# Substitutions in a minibinder against an RsiG-like domain

The target was an RsiG-like domain-containing protein from Actinomycetota.

Target sequence: MIRDLQRVLEPSYVGGLADASIEQIRAMRAECAELENGTSFVRRLAQGRLDLLGEEATRRADGAGGNLGELVSGLADLMSEGMRAAGSGRLNQQLDPPEAVVGPLTAALDARVGPSVIMAVAELGDDELSAARQALQDFEEELSSARRSLHRAIDVLNAELARRIALGESSASPS

Starting minibinder sequence: MKDEELLKLFKKEKKELEEEIKELEDYLKDLKDSNDPDPYDKDDAYYQLYLLEFDYKIVTVDKDEVKKKINQ

The predicted pose of the binder on its target:
């Protein structure tokens, strides 16, 4: 997974498109779209964990700490709904996020701040809470940056496909 | 693959894309009806709709080209 994302994010990935066949460009676009779907899914999971940690931090700053029952209830709701990805939408990135992408990215998310830390958020010390928030913020930014780069690559690939179709080149059979 | 089999494949792919687009449009409609829609879901759903609509245009072109070849 990470190798596939790293490869696609290299500036050279879309280099030399003039020499690529339409079939190669379609395959590259399909790969980028799959990576974007999985990246966006895990990005939303990270954002959900950030929201929960942020609510606890706000509660402590207001001097109302110790409302464990409400926080745990909110956590249980989010965890039962697939870590925010299925929060308000029934179509969790359209029901079928690609497991080959989501699995490794979720493992990376869990390595930063996993479910056991989230479930015990009220018991974290202030320094531990701050460190967990920073780790998730850094990870979310990594995914947001990757997402933006994937969008740029897709735009380049779409533009080239549209150009070739306008010139009368066939998108052709998959064979 | 024979042109007639390829036409059948593209027709199938086009129909599948129509179904996916409809599902996503219905999802976006449900978000509009919500008083408190999740903005992350909305942004990602609009991007997926963009990808599906582009795919739909491409497969439509592919289908039409194969149909022309069969009719010649």
């Amino acid at each position: 997974m990470i190798r596939d994302l790293q490869r696609v994010l290299e500036p050279s990935y879309v280099g030399g498109l003039a020499d690529a066949s339409i079939e190669q460009i379609r395959a590259m676009r399909a790969e980028c779209a799959e990576l974007e779907n999985g990246t966006s899914f895990v990005r939303r999971l990270a954002q959900g964990r950030l929201d929960l940690l942020g609510e606890e931090a706000t509660r402590r700053a207001d001097g109302a700490g110790g409302n464990l029952g409400e926080l745990v209830s909110g956590l249980a709701d989010l965890m039962s709904e697939g870590m925010r990805a299925a929060g308000s939408g029934r179509l969790n990135q359209q029901l079928d996020p690609p497991e080959a992408v989501v699995g490794p990215l979720t493992a990376a998310l869990d390595a930063r701040v996993g479910p056991s830390v989230i479930m015990a958020v009220a018991e974290l010390g202030d320094d531990e809470l701050s460190a967990a928030r920073q780790a998730l913020q850094d990870f979310e930014e990594e995914l947001s940056s990757a997402r933006r780069s994937l969008h740029r690559a897709i735009d380049v690939l779409n533009a080239e496909l549209a150009r070739r179709i306008a010139l009368g080149e066939s998108s052709a059979s998959p064979s | 693959m024979k042109d007639e089999e390829l036409l059948k494949l593209f027709k199938k792919e086009k129909k599948e894309l129509e179904e996916e687009i409809k599902e996503l449009e219905d999802y976006l409609k449900d978000l509009k009806d919500s008083n408190d829609p999740d903005p992350y879901d909305k942004d990602d759903a609009y991007y997926q709709l963009y990808l599906l609509e582009f795919d739909y245009k491409i497969v439509t072109v592919d289908k039409d080209e194969v149909k022309k070849k069969i009719n010649q």

All structures and binding outcomes described here came from computational prediction rather than measurement.

## Design 1: Leu51Asp

Our model estimated that Leu51Asp greatly diminished binding. Leu51, in the binder's second helix, had packed against the target's Ala33 and Ile154, and its backbone had hydrogen-bonded to Arg29. The variant could not be placed reliably on the target, probably because a charged carboxylate suited this nonpolar patch poorly.

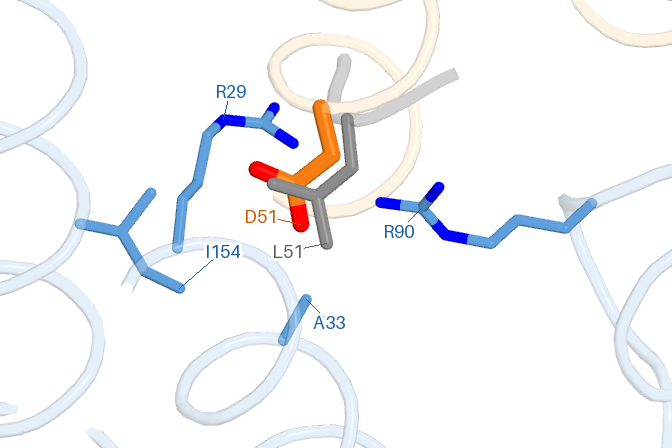
Leu51Asp beside target Arg29, Ala33, Arg90 and Ile154, with the old side chain gray, the new one orange and target residues blue. Only one of the repeated predictions is pictured each time, with dashes for its possible hydrogen bonds; some don't hold up in repeat predictions, and the text doesn't count them.

## Design 2: Asp55Arg

The predicted outcome of Asp55Arg was a large loss of binding. One helical turn beyond Leu51, Asp55 had formed a salt bridge with the target's Arg29. Reversing the charge presumably turned attraction into repulsion, and no dependable binding arrangement emerged.

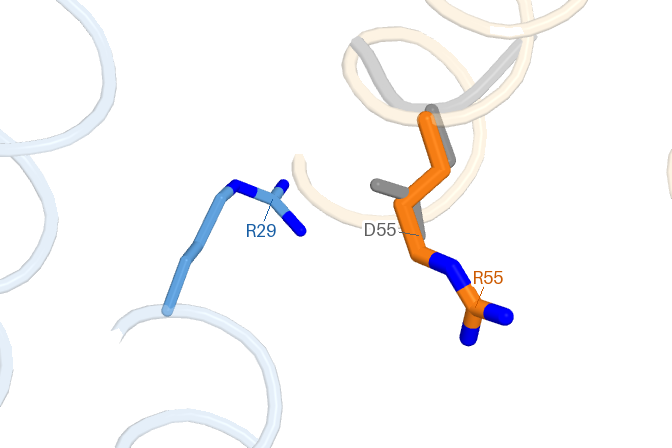
Asp55Arg near target Arg29, with the variant laid onto the earlier design's pose.

## Design 3: Tyr47His

Once Tyr47His was made, the binder was predicted to grip the target more loosely than the parent sequence did. Tyr47, also in the second helix, had rested against the target's Glu36, His151 and Ile154. The variant's position was uncertain, and the smaller, more polar histidine ring may have covered that surface less well.

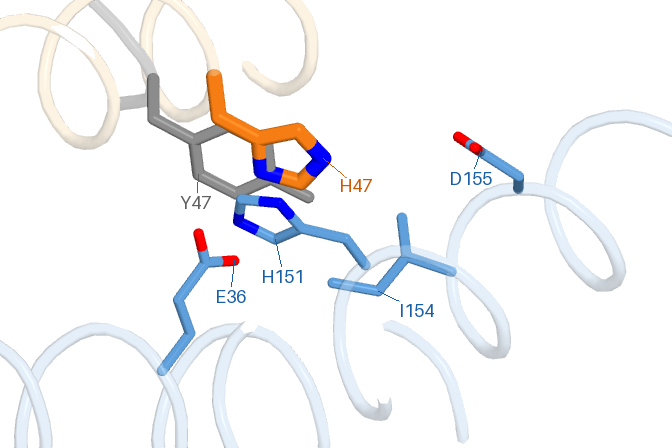
Tyr47His with target Glu36, His151, Ile154 and Asp155.

## Design 4: Glu13Asp

The Glu13Asp variant's predicted affinity decreased. Glu13, in the first helix, had only grazed the target's Arg26, and the shorter aspartate made no lasting contact. The binder shifted, losing the salt bridge from its Asp43 to target Arg147, along with the packing of Asp44 against target Arg44 and Leu51 against target Ile154. So faint an original contact did not readily explain this rearrangement.

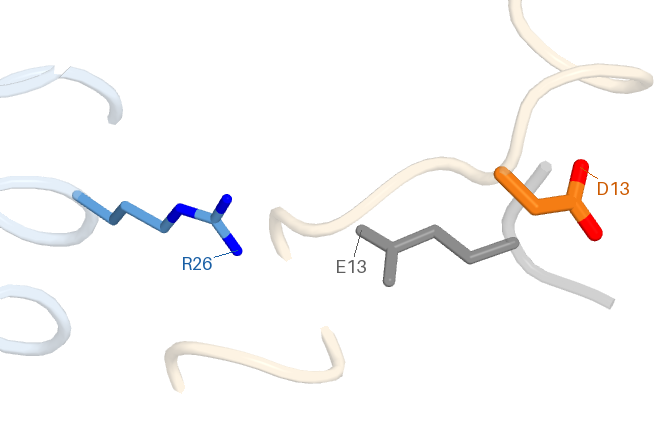
Glu13Asp with target Arg26.

## Design 5: Leu31Phe and Phe54Leu

With Leu31Phe and Phe54Leu together, we expected binding to be much weaker than the parent sequence's. Leu31, in the first helix, had made no consistent target contact, whereas Phe54, in the second, had packed against the target's Asn158 and Leu161. The variant yielded no reliable complex. Losing the ring at 54 or crowding the binder at 31 could have been responsible, and the two effects were not separated.

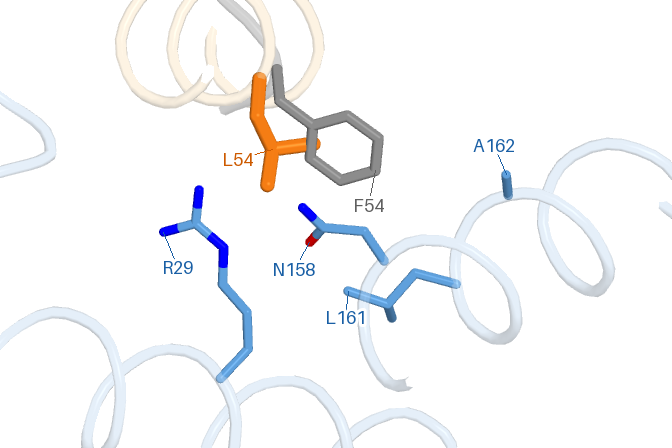
Phe54Leu with target Arg29, Asn158, Leu161 and Ala162.

## Design 6: Ile58Val

The model estimated that Ile58Val left binding essentially unchanged. Valine packed against the target's Ile165 as isoleucine had, although the binder's Leu51 lost contact with target Ile154. This second-helix position apparently tolerated a slightly smaller branched side chain. With nothing gained, the starting design remained the parent sequence.

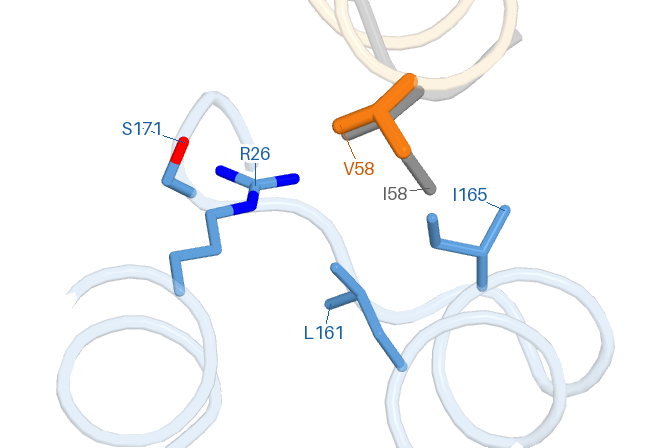
Ile58Val with target Arg26, Leu161, Ile165 and Ser171.

## Design 7: Asp44Ser

The computed outcome of Asp44Ser was a loss of binding. The binder's Asp44, in the second helix, had formed salt bridges with the target's Arg43, Arg44 and Arg147, while lying close to the like-charged Glu36. With neutral serine, the binder's placement became uncertain. Attraction to the arginine cluster had evidently outweighed the nearby repulsion.

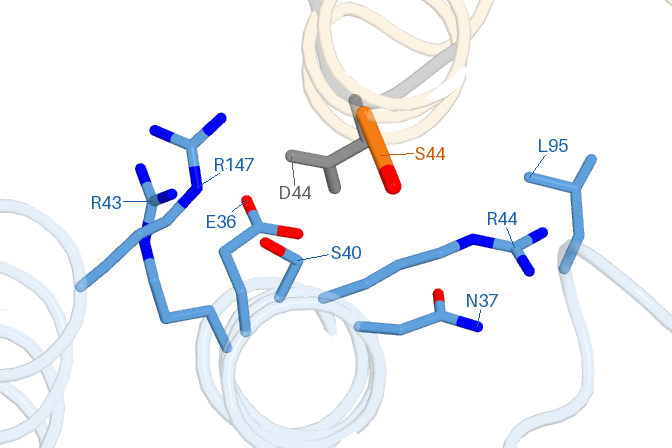
Asp44Ser with target Glu36, Asn37, Ser40, Arg43, Arg44, Leu95 and Arg147.

## Design 8: Ile58Trp

With Ile58Trp in place, the modelled grip on the target was far looser than the parent sequence's. Isoleucine had fitted against the target's Ile165, but the tryptophan variant found no convincing fit. Since valine had been tolerated, the likely problem was bulk: the site seemed to accept compact hydrophobic side chains but not a large indole ring.

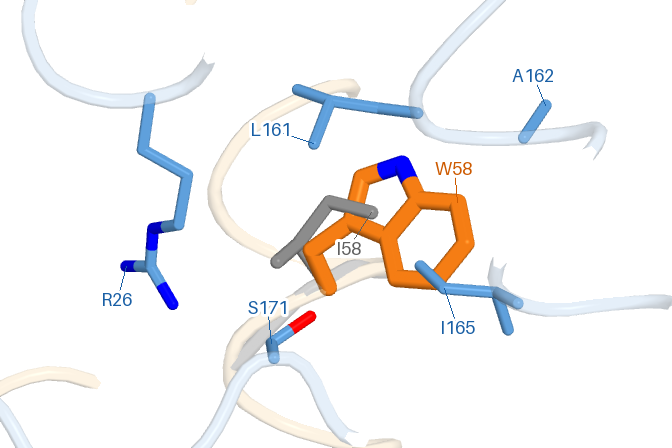
Ile58Trp near target Arg26, Leu161, Ala162, Ile165 and Ser171, with the variant laid onto the earlier design's pose.

## Design 9: Tyr27Phe

The Tyr27Phe variant's predicted affinity increased. Tyr27, in the first helix, had packed against Gly89 and Leu91 in a target loop, and phenylalanine lay against Ser88, Arg90 and Leu91. The binder's Asp44 also no longer sat close to target Glu36. Removing a hydroxyl that had no evident hydrogen-bond partner may have helped the ring settle against the loop. Tyr27Phe was carried forward.

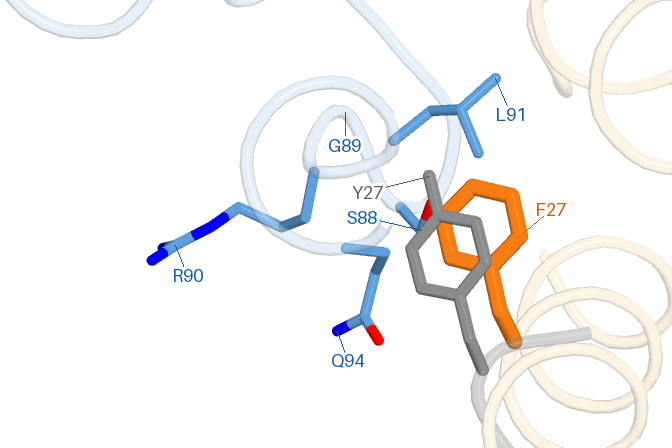
Tyr27Phe with target Ser88, Gly89, Arg90, Leu91 and Gln94.

## Design 10: Tyr50Phe

For the Tyr50Phe variant, we expected stronger binding than for the parent sequence. Tyr50, in the second helix, had hydrogen-bonded to the target's Asp155 and Asn158, which phenylalanine merely brushed. Elsewhere, the binder's Tyr40 gained hydrogen bonds to target Gln47 and Glu140, while its Asp43 lost the salt bridge to target Arg147. The local contacts did not explain the gain, but suggested that a hydrogen bond need not be worth preserving. Tyr50Phe joined the parent sequence.

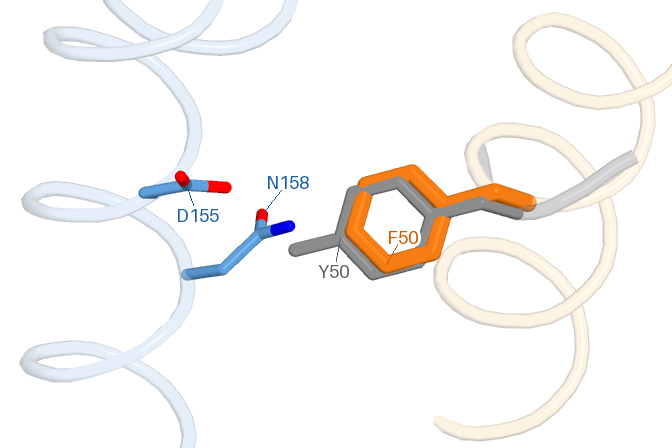
Tyr50Phe with target Asp155 and Asn158.

## Design 11: Phe27Pro and Glu65Asp

Our model estimated that Phe27Pro with Glu65Asp sharply diminished binding. Phe27 had been packing against the target's Arg90, Leu91 and Gln94, and proline kept no steady contact. At position 65, in the second helix, both acids only skimmed target Ser170. Proline, which removed the ring and tends to disrupt helices, was the more plausible cause, though the pairing left this unproven.

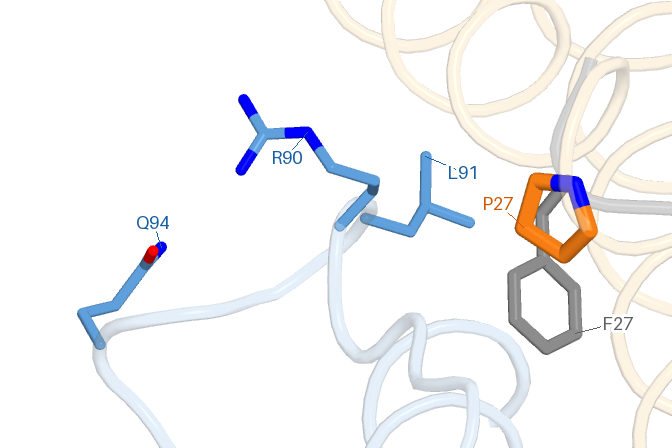
Phe27Pro with target Arg90, Leu91 and Gln94.

## Design 12: Phe50Val

The predicted outcome of Phe50Val was a severe loss of binding. Valine lost phenylalanine's light contact with the target's Asp155 and Asn158. The binder's Tyr40 gave up its hydrogen bonds and Asp41 left target Leu91, although Asp43 regained its salt bridge to target Arg147. A short, β-branched side chain, less suited to helices, may have supported this part of the binder poorly.

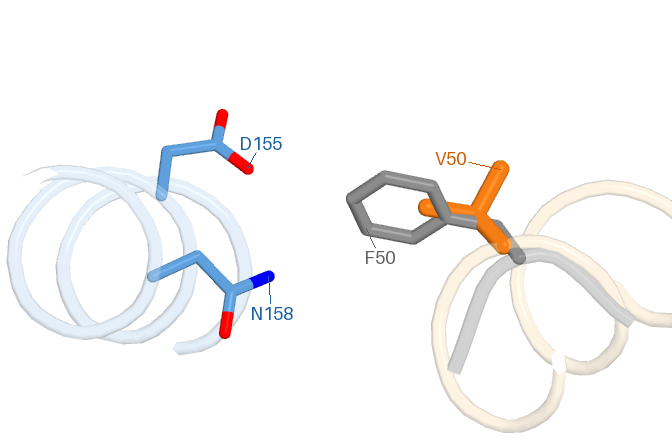
Phe50Val with target Asp155 and Asn158.

## Design 13: Tyr40Leu and Asp41Leu

Once Tyr40Leu and Asp41Leu were made, the binder was predicted to hold the target more tightly than the parent sequence did. In the second helix, Leu40 kept tyrosine's packing against the target's Arg43, Arg44 and Gln47, without the hydrogen bonds to Gln47 and Glu140. Position 41 moved from target Ser88 and Leu91 to Arg44 and Leu95.

The binder's Leu6, Phe27 and Ile58 also gained packing against target Ala172, Leu95 and Ile165, respectively, while Leu51 lost its packing against target Ala33 and Ile154. Arginine has a nonpolar stem beneath its charged tip, which may explain why leucines suited this region. Neither substitution could be credited alone, and both were retained.

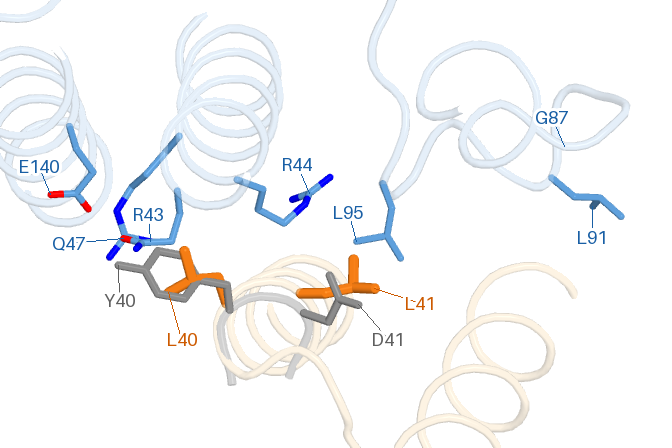
Tyr40Leu and Asp41Leu with target Arg43, Arg44, Gln47, Gly87, Leu91, Leu95 and Glu140.

## Design 14: Asp62Glu

The Asp62Glu variant's computed affinity rose. Glutamate kept this second-helix position's salt bridge with the target's Arg26 and added packing against Ile165, probably through its extra methylene group. The binder's Leu24, Leu41 and Phe54 gained contact with target Asn92, Leu91 and Ala162, respectively. Its Leu6 and Phe10 left target Ala172, and Leu51 lost its backbone hydrogen bond to target Arg29. Asp62Glu was carried forward.

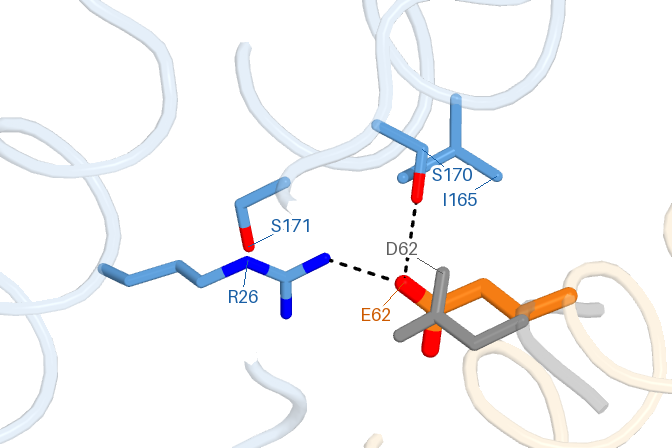
Asp62Glu with target Arg26, Ile165, Ser170 and Ser171.

## Design 15: Glu13Arg and Phe50Met

With Glu13Arg and Phe50Met, we expected binding on par with the parent sequence's. Glu13 had lacked a steady contact, whereas arginine hydrogen-bonded to the backbone of the target's Ser175. Methionine lost phenylalanine's faint contact with target Asp155 and Asn158. The binder's Glu20 gained a hydrogen bond to target Gln94, and Leu41 left target Leu91. Long, helix-friendly methionine may have served better than valine, or the substitutions may have offset each other. Neither was kept.

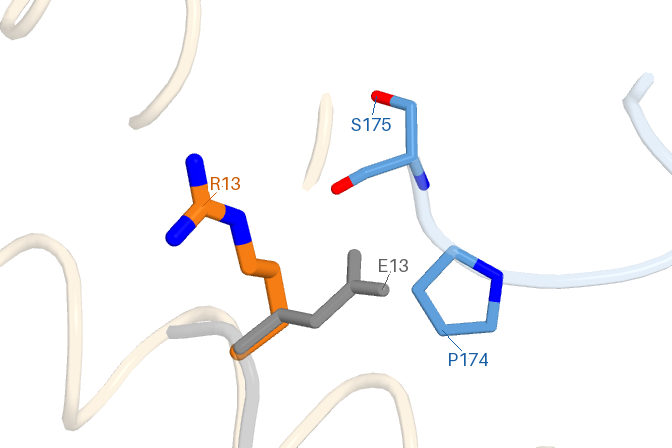
Glu13Arg with target Pro174 and Ser175.

## Design 16: Glu65Arg

The model estimated that Glu65Arg greatly diminished binding. Glu65 had made no consistent target contact, while arginine formed a salt bridge with the target's Asp51 in a shifted complex. The binder's Leu24 and Phe27 lost target Asn92, and Leu40 lost target Arg43. The new charge pair may have favored a different placement at the expense of established packing, and the substitution was dropped.

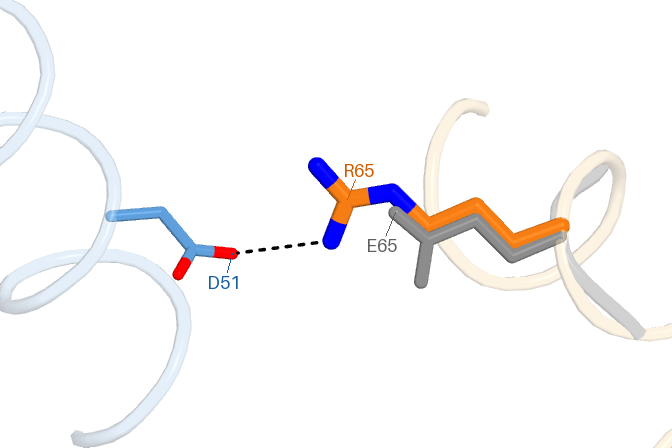
Glu65Arg with target Asp51, with the old binder laid onto the new pose.

## The resulting design and the target's preferences

Design 14 was the best overall, carrying Tyr27Phe, Tyr40Leu, Asp41Leu, Tyr50Phe and Asp62Glu. It was predicted to bind far better than the starting design, with a confidently modelled interface.

Final sequence: MKDEELLKLFKKEKKELEEEIKELEDFLKDLKDSNDPDPLLKDDAYYQLFLLEFDYKIVTVEKDEVKKKINQ

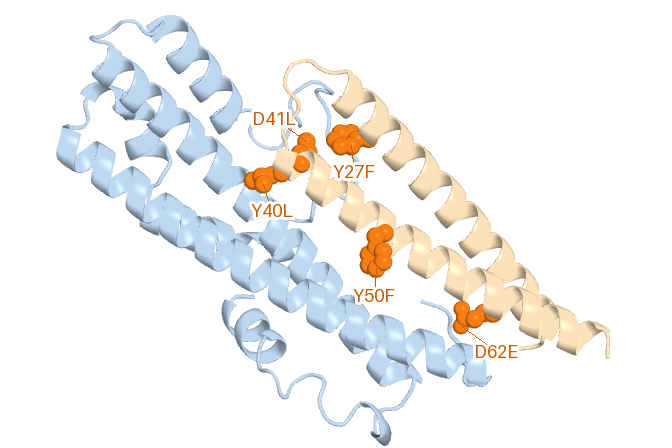
The final complex, with the target pale blue, the binder pale orange and side chains that differ from the start as orange spheres.

The predictions favored a second helix that presented acids to the target's arginines: Asp44 to Arg44 and Arg147, Asp55 to Arg29, and Glu62 to Arg26. Among these, they favored nonpolar or aromatic side chains, with Tyr47 against target Glu36, His151 and Ile154, and isoleucine or valine at 58 against target Ile165. Phe54 lay against target Asn158, Leu161 and Ala162, though its role was never isolated. The paired leucines at 40 and 41 covered the surface around target Arg44, while Phe27, from the first helix, met the loop bearing target Leu91, Asn92 and Leu95. Phenylalanine was also preferred to tyrosine at 50, despite little direct contact.

The predictions argued against neutralizing Asp44, reversing the charge at 55 or 65, and shortening Glu13. They also disfavored histidine at 47, valine at 50, tryptophan at 58, probably proline at 27, and aspartate at 51, although Leu51's contacts had faded by the final design. Overall, they favored well-fitted nonpolar packing and acids facing arginines over simply adding polar contacts.